# Redesigning a nanobody against Shewanella avidin

The target is avidin/streptavidin from *Shewanella denitrificans*: MAMAQELTAMSAWVNQDGSTLYINSINAQGELTGSYINRAAGFACQNSPYPVNGWVFGTAISFSTKWLNSVESCNSITSWSGFYINTGGQGKISTLWQLVVNGSSSPSQILKGQDVFSQTSA

The starting nanobody, numbered sequentially along its chain, is: QVQLVESGGGLVQAGGSLTLSCVASGRTSSIGSMGWFRQAPGKEREFVAAIRLSNGKINYADSVKGRFTISRDDAKNTVYLQMNSLKPEETAVYYCAAILPVFSDWTPENVEYWGQGTQVTVSS

Backbone model:
């Protein structure tokens, strides 16, 4: 895994719900920028891009979005923490996420889940 | 944390009109959408109408489209349900409901905050 920092810039990743992470850049310090399009059923803030910032360190990855853009606000932040693996030539990012709604006052109000992203050829 | 208080229920004759109000108080920044459910005697709660506060998007149940109108007054943290051409089968307790901003589906399980309910009786 000497090439893990090449967790590829200019790449697209689709999760189990059809949501897409676009990684635009990863600089020499491991700072990640990109965008996220949510397509998860039952959630709001769908079908438009939200900005993503995060970090890559080897196979470790984290990124976050503030759910605010010109189309819709969901008054919340999601952070993903996870890792990259390659299985049979298919890159995957497995993550746990946490979502905090503005106005939360207890850790029990933090929503959480898991997302697994597969690299797409797009 | 968030309290929802309905008002405006009562007795009305079939074909009549009634307006319900729901005032939100407390940590209202945690409210993404406000809306209404109703529960007739012996039945489950059913969705009636909702409005998303961030963009004003409105959803109605098919049974009330064209007769009910949901609206809001953001300065008063209030949502209104104007009910026209009321039918006797719309006799029910009407509940104000709110969901978190991250959700879009209106199921009772997704409702974070419920009001106490207000009775609407439509006489034939």
């Amino acid at each position: 895994m000497a090439m893990a920092q090449e967790l590829t810039a200019m790449s697209a990743w689709v999760n189990q719900d059809g949501s897409t992470l676009y990684i635009n850049s990863i600089n020499a310090q491991g700072e990640l920028t990109g965008s996220y399009i949510n397509r998860a059923a039952g959630f709001a803030c769908q079908n438009s891009p939200y900005p993503v910032n995060g970090w890559v360190f080897g196979t470790a990855i984290s990124f976050s979005t503030k759910w605010l853009n010109s189309v819709e606000s969901c008054n919340s932040i999601t952070s993903w923490s996870g890792f990259y693996i390659n299985t049979g030539g298919q890159g995957k990012i497995s993550t746990l996420w946490q979502l905090v709604v503005n106005g939360s006052s207890s850790p029990s109000q933090i929503l959480k889940g898991q997302d697994v992203f597969s690299q797409t050829s797009a | 944390q968030v309290q929802l208080v309905e008002s405006g229920g009562g007795l009305v004759q079939a074909g009549g009109s009634l307006t319900l109000s729901c005032v939100a108080s407390g940590r209202t920044s945690s409210i993404g959408s406000m809306g209404w459910f109703r529960q007739a005697p012996g039945k489950e709660r059913e969705f009636v109408a909702a409005i998303r506060l961030s963009n004003g998007k409105i959803n109605y149940a098919d049974s009330v489209k064209g007769r009910f109108t949901i609206s809001r007054d953001d300065a008063k943290n209030t949502v209104y349900l104007q009910m026209n051409s009321l039918k006797p089968e719309e006799t029910a307790v009407y509940y104000c409901a709110a969901i978190l901003p991250v959700f879009s589906d209106w199921t009772p399980e997704n409702v974070e905050y419920w009001g106490q309910g207000t009775q609407v009786t439509v006489s034939s």

All structures and binding outcomes here are computational predictions, and none has been measured.

## N55Y, P101N and D105H

The mutant combining N55Y, P101N and D105H badly underperforms the starting sequence in silico. Originally, CDR3's Pro101 rests against target Cys74, Asn75 and Val101, Asp105 meets target Gly42, and CDR2's Asn55 grazes target Glu72. The mutant cannot be placed reliably, so its contacts offer no explanation.

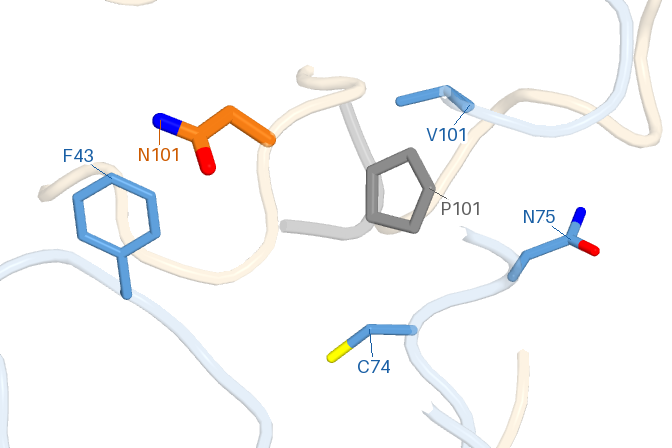
P101N, overlaid on the earlier pose, with the old side chain gray, the new one orange and target Phe43, Cys74, Asn75 and Val101 blue. Each close-up shows one of several predicted models, with close polar atoms joined by dashes; the description keeps to bonds found in a majority of the models.

## R27H, P101S and S104L

Together, R27H, P101S and S104L also underperform by a wide margin, with no dependable binding mode. In the parent sequence, CDR1's Arg27 skims the target, while CDR3's Ser104 hydrogen-bonds to the backbone of target Gly42 and Phe43. Losing the binder's rigid Pro101 is a shared suspect, though it is not isolated.

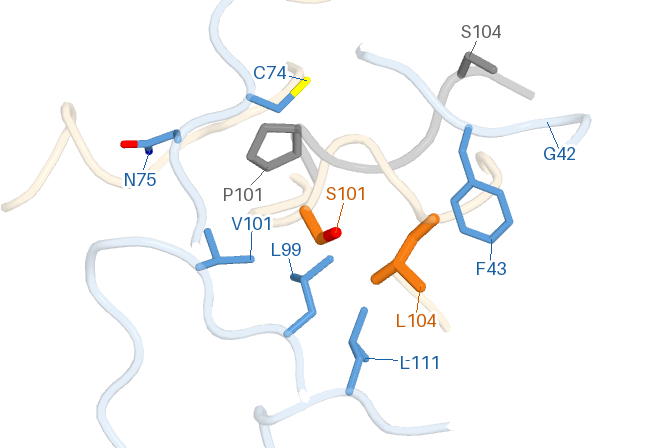
P101S and S104L near target Gly42, Phe43, Cys74 and Asn75.

## S30D, P101H and V102L

With S30D, P101H and V102L, the nanobody heavily underperforms. The parent's Ser30 brushes target Val101 and Asn102, and its Val102 lies against target Leu99. No convincing complex emerges for the mutant, perhaps because histidine cannot reproduce proline's shape.

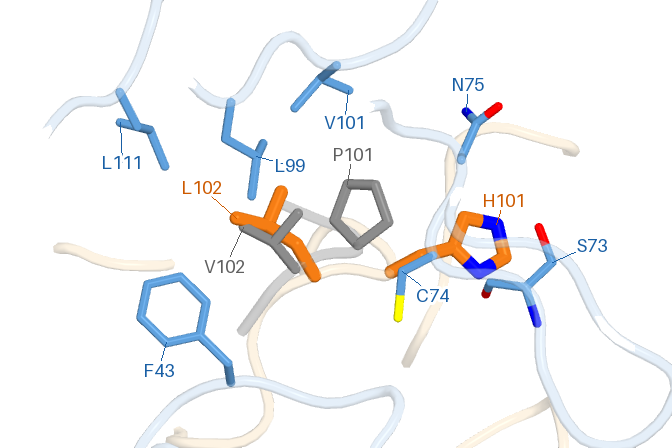
V102L and P101H beside target Cys74, Asn75, Leu99 and Val101.

## R27I

R27I alone performs about as well as the parent sequence and is not kept. Isoleucine settles against target Gly103, where arginine only skimmed Gly103 and Ser105. Neither the charge nor the closer fit seems to matter much here.

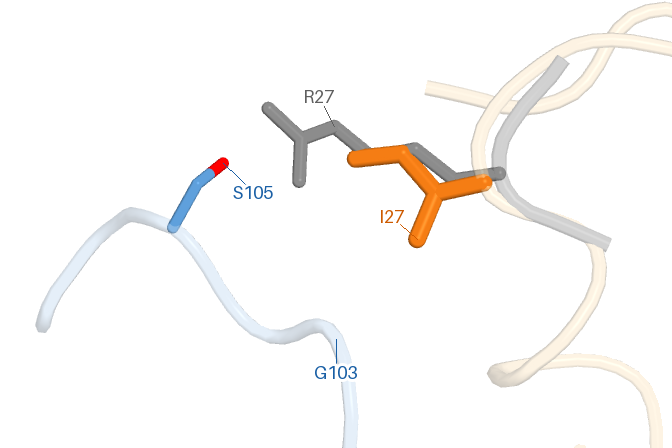
R27I next to target Gly103 and Ser105.

## S104A

The S104A substitution makes little difference in silico, so serine stays. Alanine gives up the hydroxyl's hydrogen bonds to target Gly42 and Phe43, but retains the backbone bond with Gly42 and the contact with Ala44. This position appears to work mostly through its main chain.

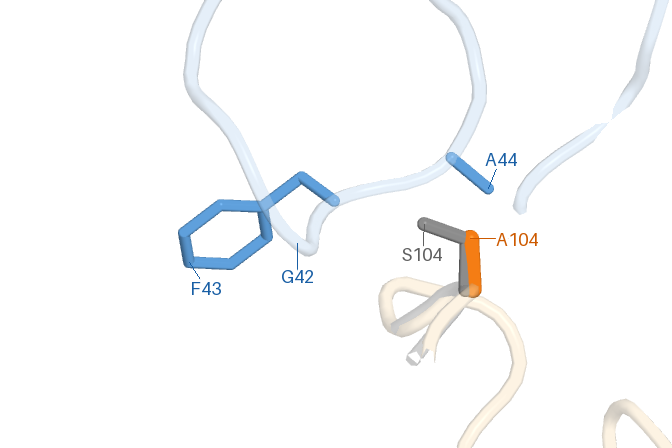
S104A alongside target Gly42, Phe43 and Ala44.

## S54G, N55T and S104K

Combining S54G, N55T and S104K yields a mutant that underperforms. The CDR2 positions lose their faint contacts around target Glu72 and Ser73, and binder Arg52 loses its hydrogen bond to Ser73. The new Lys104 preserves the backbone bond with target Gly42, so a loosened CDR2 is a plausible, unproven cause.

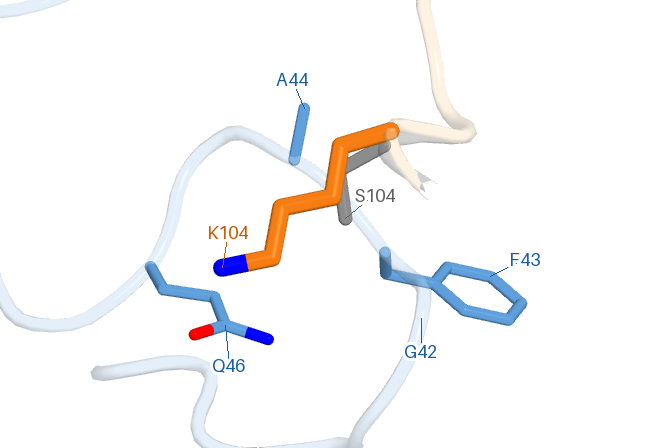
S104K with target Gly42, Phe43, Ala44 and Gln46.

## S30N, S54T and F103Y

The S30N, S54T and F103Y mutant roughly ties the parent sequence and is set aside. Binder Asn30 remains at the fringe, and Thr54 sits closer to target Ser73. Tyr103 keeps phenylalanine's contact with target Phe43 but not Leu111, so small gains and losses may cancel.

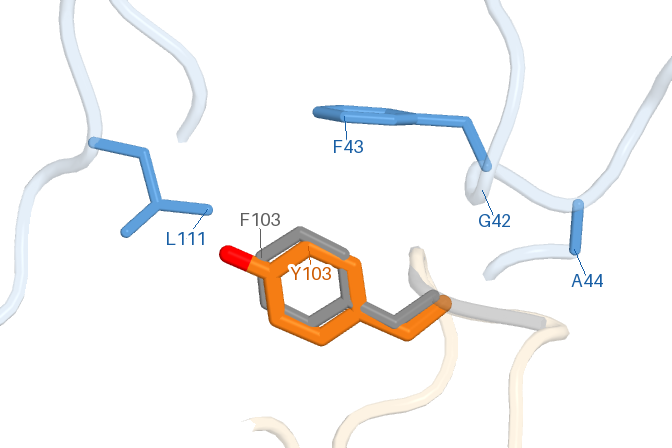
F103Y near target Phe43 and Leu111.

## S30Q

S30Q outperforms the starting design in silico and becomes the parent sequence. Where serine hardly reached the target, glutamine hydrogen-bonds to the backbone of target Asn102 and lies against Gly103. A longer side chain ending in an amide probably suits this loop's exposed backbone. Binder Ser29 also gains contact with target Asn102, while Asp105 loses its packing against target Gly42.

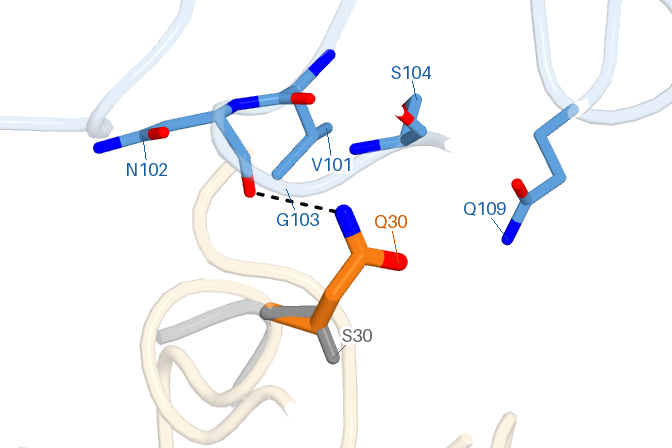
S30Q beside target Val101, Asn102, Gly103 and Gln109.

## L100F, F103W and S104N

Adding L100F, F103W and S104N gives a mutant that outperforms its parent, and all three carry forward. Leu100 had no consistent partner, but Phe100 reaches target Val101, Gln109 and Leu111, plausibly covering a largely hydrophobic strand surface. Binder Trp103 still meets target Phe43 and Leu111, and Asn104 retains the backbone bond with target Gly42.

Meanwhile, binder Gln30 shifts its hydrogen bonding from target Asn102 to Gly103 and Gln109. This mutant alone cannot show which substitution helps.

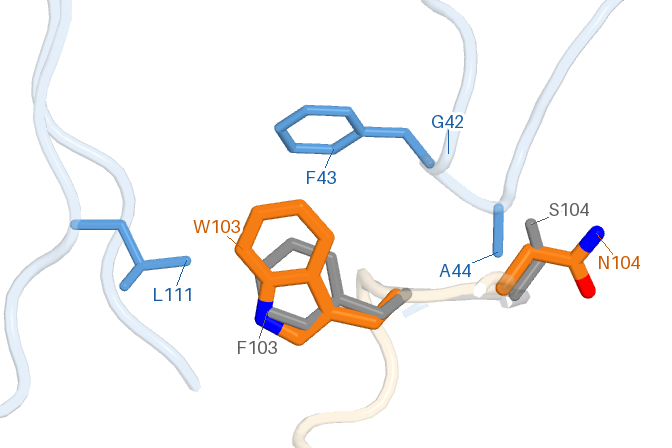
F103W and S104N with target Gly42, Phe43, Ala44 and Leu111.

## Q30S

Reverting through Q30S leaves performance essentially unchanged, and Gln30 is retained. Serine forfeits the hydrogen bonds to target Gly103 and Gln109, but its backbone pairs with target Asn102, and binder Gln1 picks up Gln109. These replacements may explain why glutamine's earlier advantage disappears.

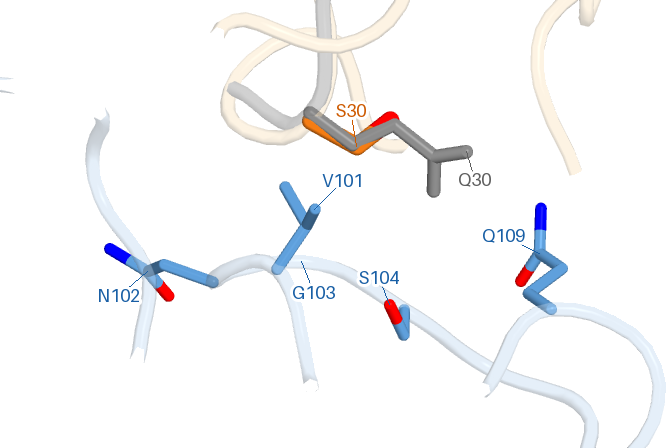
Q30S near target Asn102, Gly103 and Gln109.

## F100L

The F100L reversion underperforms in silico. Leucine fails to hold the ring's contacts with target Val101, Gln109 and Leu111. Binder Trp103 also slips off Leu111, and binder Gln30 and Tyr113 lose their hydrogen bonds to Gln109. This isolates a contribution from Phe100, which seems both to cover the target and to support its neighbors.

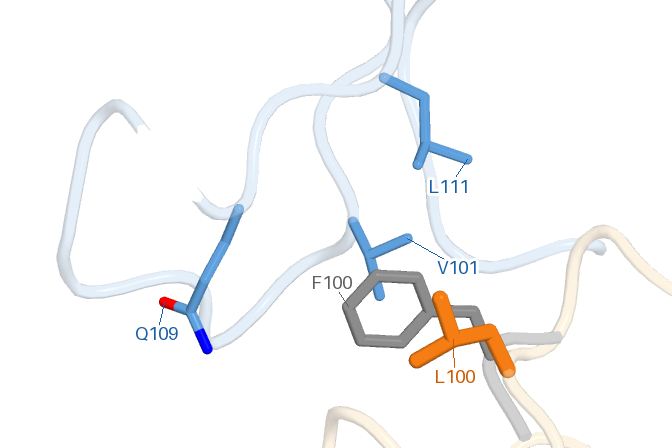
F100L facing target Val101, Gln109 and Leu111.

## N104Q

N104Q is on a par with the parent sequence, which keeps asparagine. Both residues bond through their backbone to target Gly42 and touch Ala44, so the extra methylene appears to add nothing.

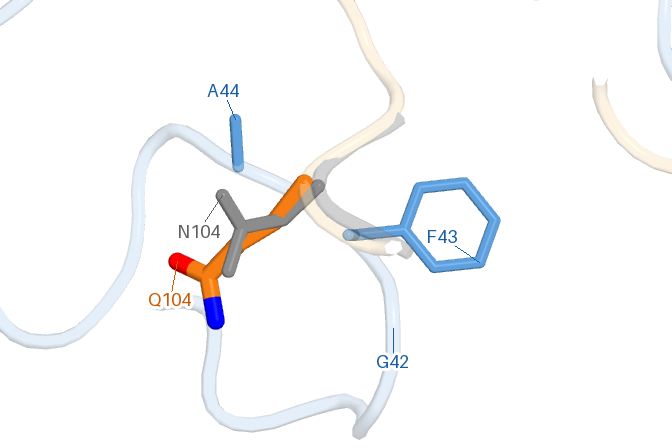
N104Q alongside target Gly42, Phe43 and Ala44.

## V102F

With V102F, the nanobody outperforms the parent sequence, and the substitution is adopted. Valine's side chain met target Leu99, whereas phenylalanine spans Phe43, Leu99 and Leu111 while preserving the backbone bond with Ala44. The larger ring probably fills this hydrophobic patch more completely. Binder Gln30 also gains contact with target Val101.

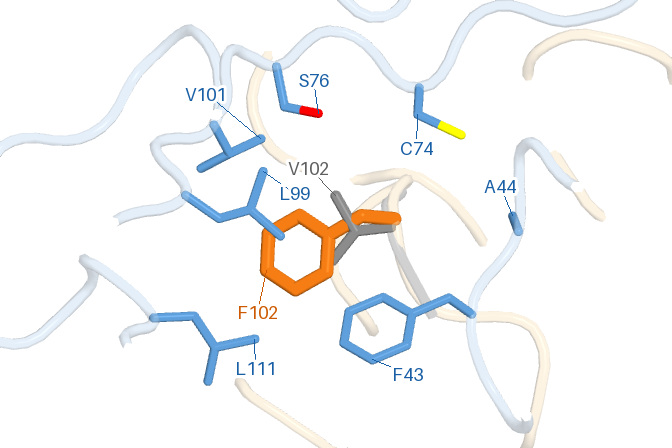
V102F among target Phe43, Ala44, Leu99 and Leu111.

## F102Q

F102Q underperforms sharply in silico. Glutamine touches the same target residues as phenylalanine, and only binder Gln30's contact with target Val101 disappears, so contacts alone hardly explain the drop. The likely cost is burying a polar amide among hydrophobic side chains.

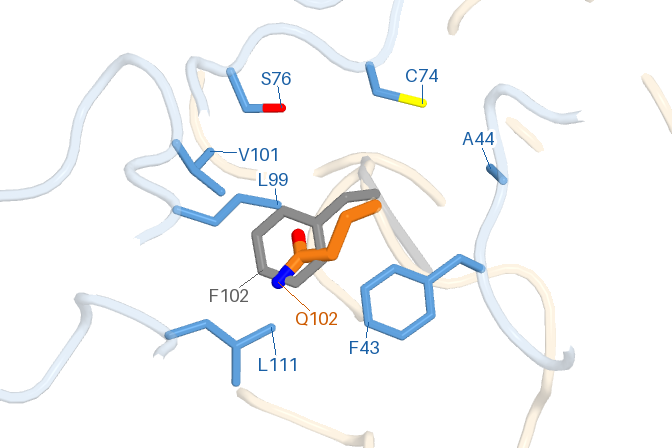
F102Q among target Phe43, Leu99 and Leu111.

## S29Y, R52I and P101V

A mutant carrying S29Y, R52I and P101V greatly underperforms, and its position on the target is uncertain. In the parent, Ser29's backbone hydrogen-bonds to target Asn75, and Arg52 forms a salt bridge with target Glu72. Isoleucine cannot supply that charge, and valine lacks proline's backbone constraint, but the three effects cannot be separated.

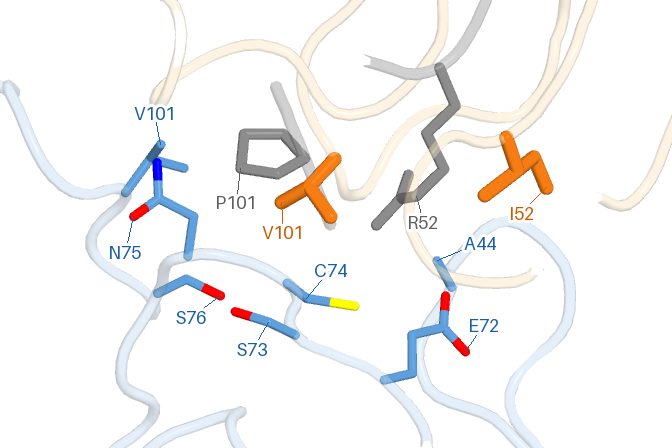
P101V and R52I near target Glu72, Ser73, Cys74 and Asn75.

## F102E

The F102E mutant underperforms its parent by a large margin. Glutamate gains a hydrogen bond to target Ser76 but loses the ring's contact with Leu111, and binder Arg52 lets go of target Ser73. The new bond presumably cannot repay the cost of stripping water from a charge beside target Phe43 and Leu99.

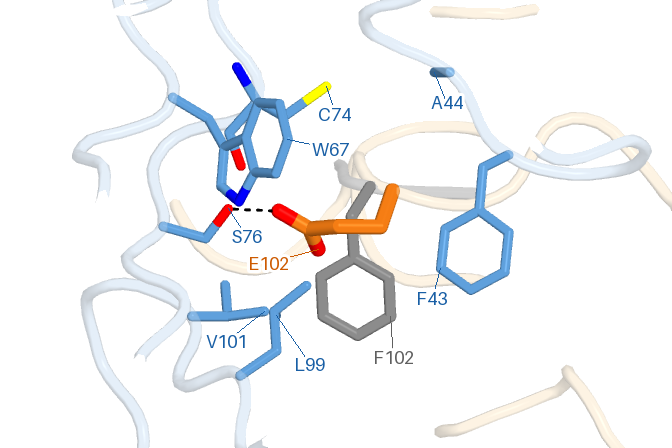
F102E beside target Phe43, Ser76 and Leu99.

## The resulting design: S30Q, L100F, V102F, F103W and S104N

The best design is the mutant that introduces V102F. It far outperforms the starting nanobody in silico, and its interface is predicted with confidence.

Its sequence is: QVQLVESGGGLVQAGGSLTLSCVASGRTSQIGSMGWFRQAPGKEREFVAAIRLSNGKINYADSVKGRFTISRDDAKNTVYLQMNSLKPEETAVYYCAAIFPFWNDWTPENVEYWGQGTQVTVSS

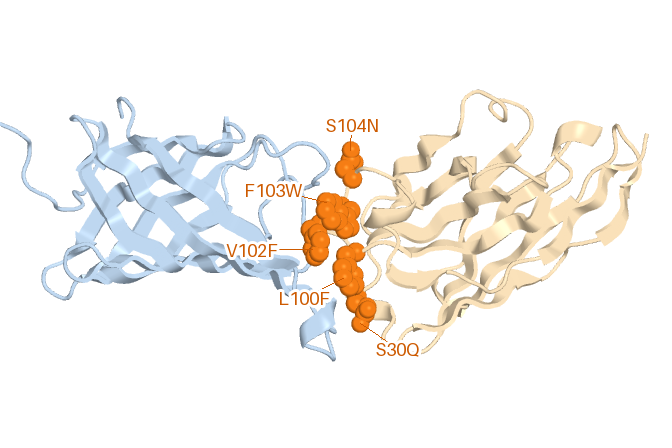
The final complex, with the target pale blue, the binder pale orange and side chains that differ from the start as orange spheres.

## What this target wants from a binder

The predictions favor an aromatic CDR3 covering target Phe43, Leu99, Val101 and Leu111. Phenylalanines at binder positions 100 and 102 have the clearest support, with smaller aliphatic residues doing worse. Binder position 103 adds another ring, although only aromatics are tested there.

Around this core, the favored designs keep Pro101 against target Cys74 and Asn75, and Arg52 paired with target Glu72. Binder positions 29 and 104 contribute backbone hydrogen bonds, with 104 tolerating small or amide side chains. Either glutamine or serine serves at binder position 30 alongside Phe100, Trp103 and Asn104.

Above all, the predictions argue against a polar or acidic side chain at binder position 102. They also suggest leaving Pro101 and CDR2 intact, although that evidence comes only from combined substitutions.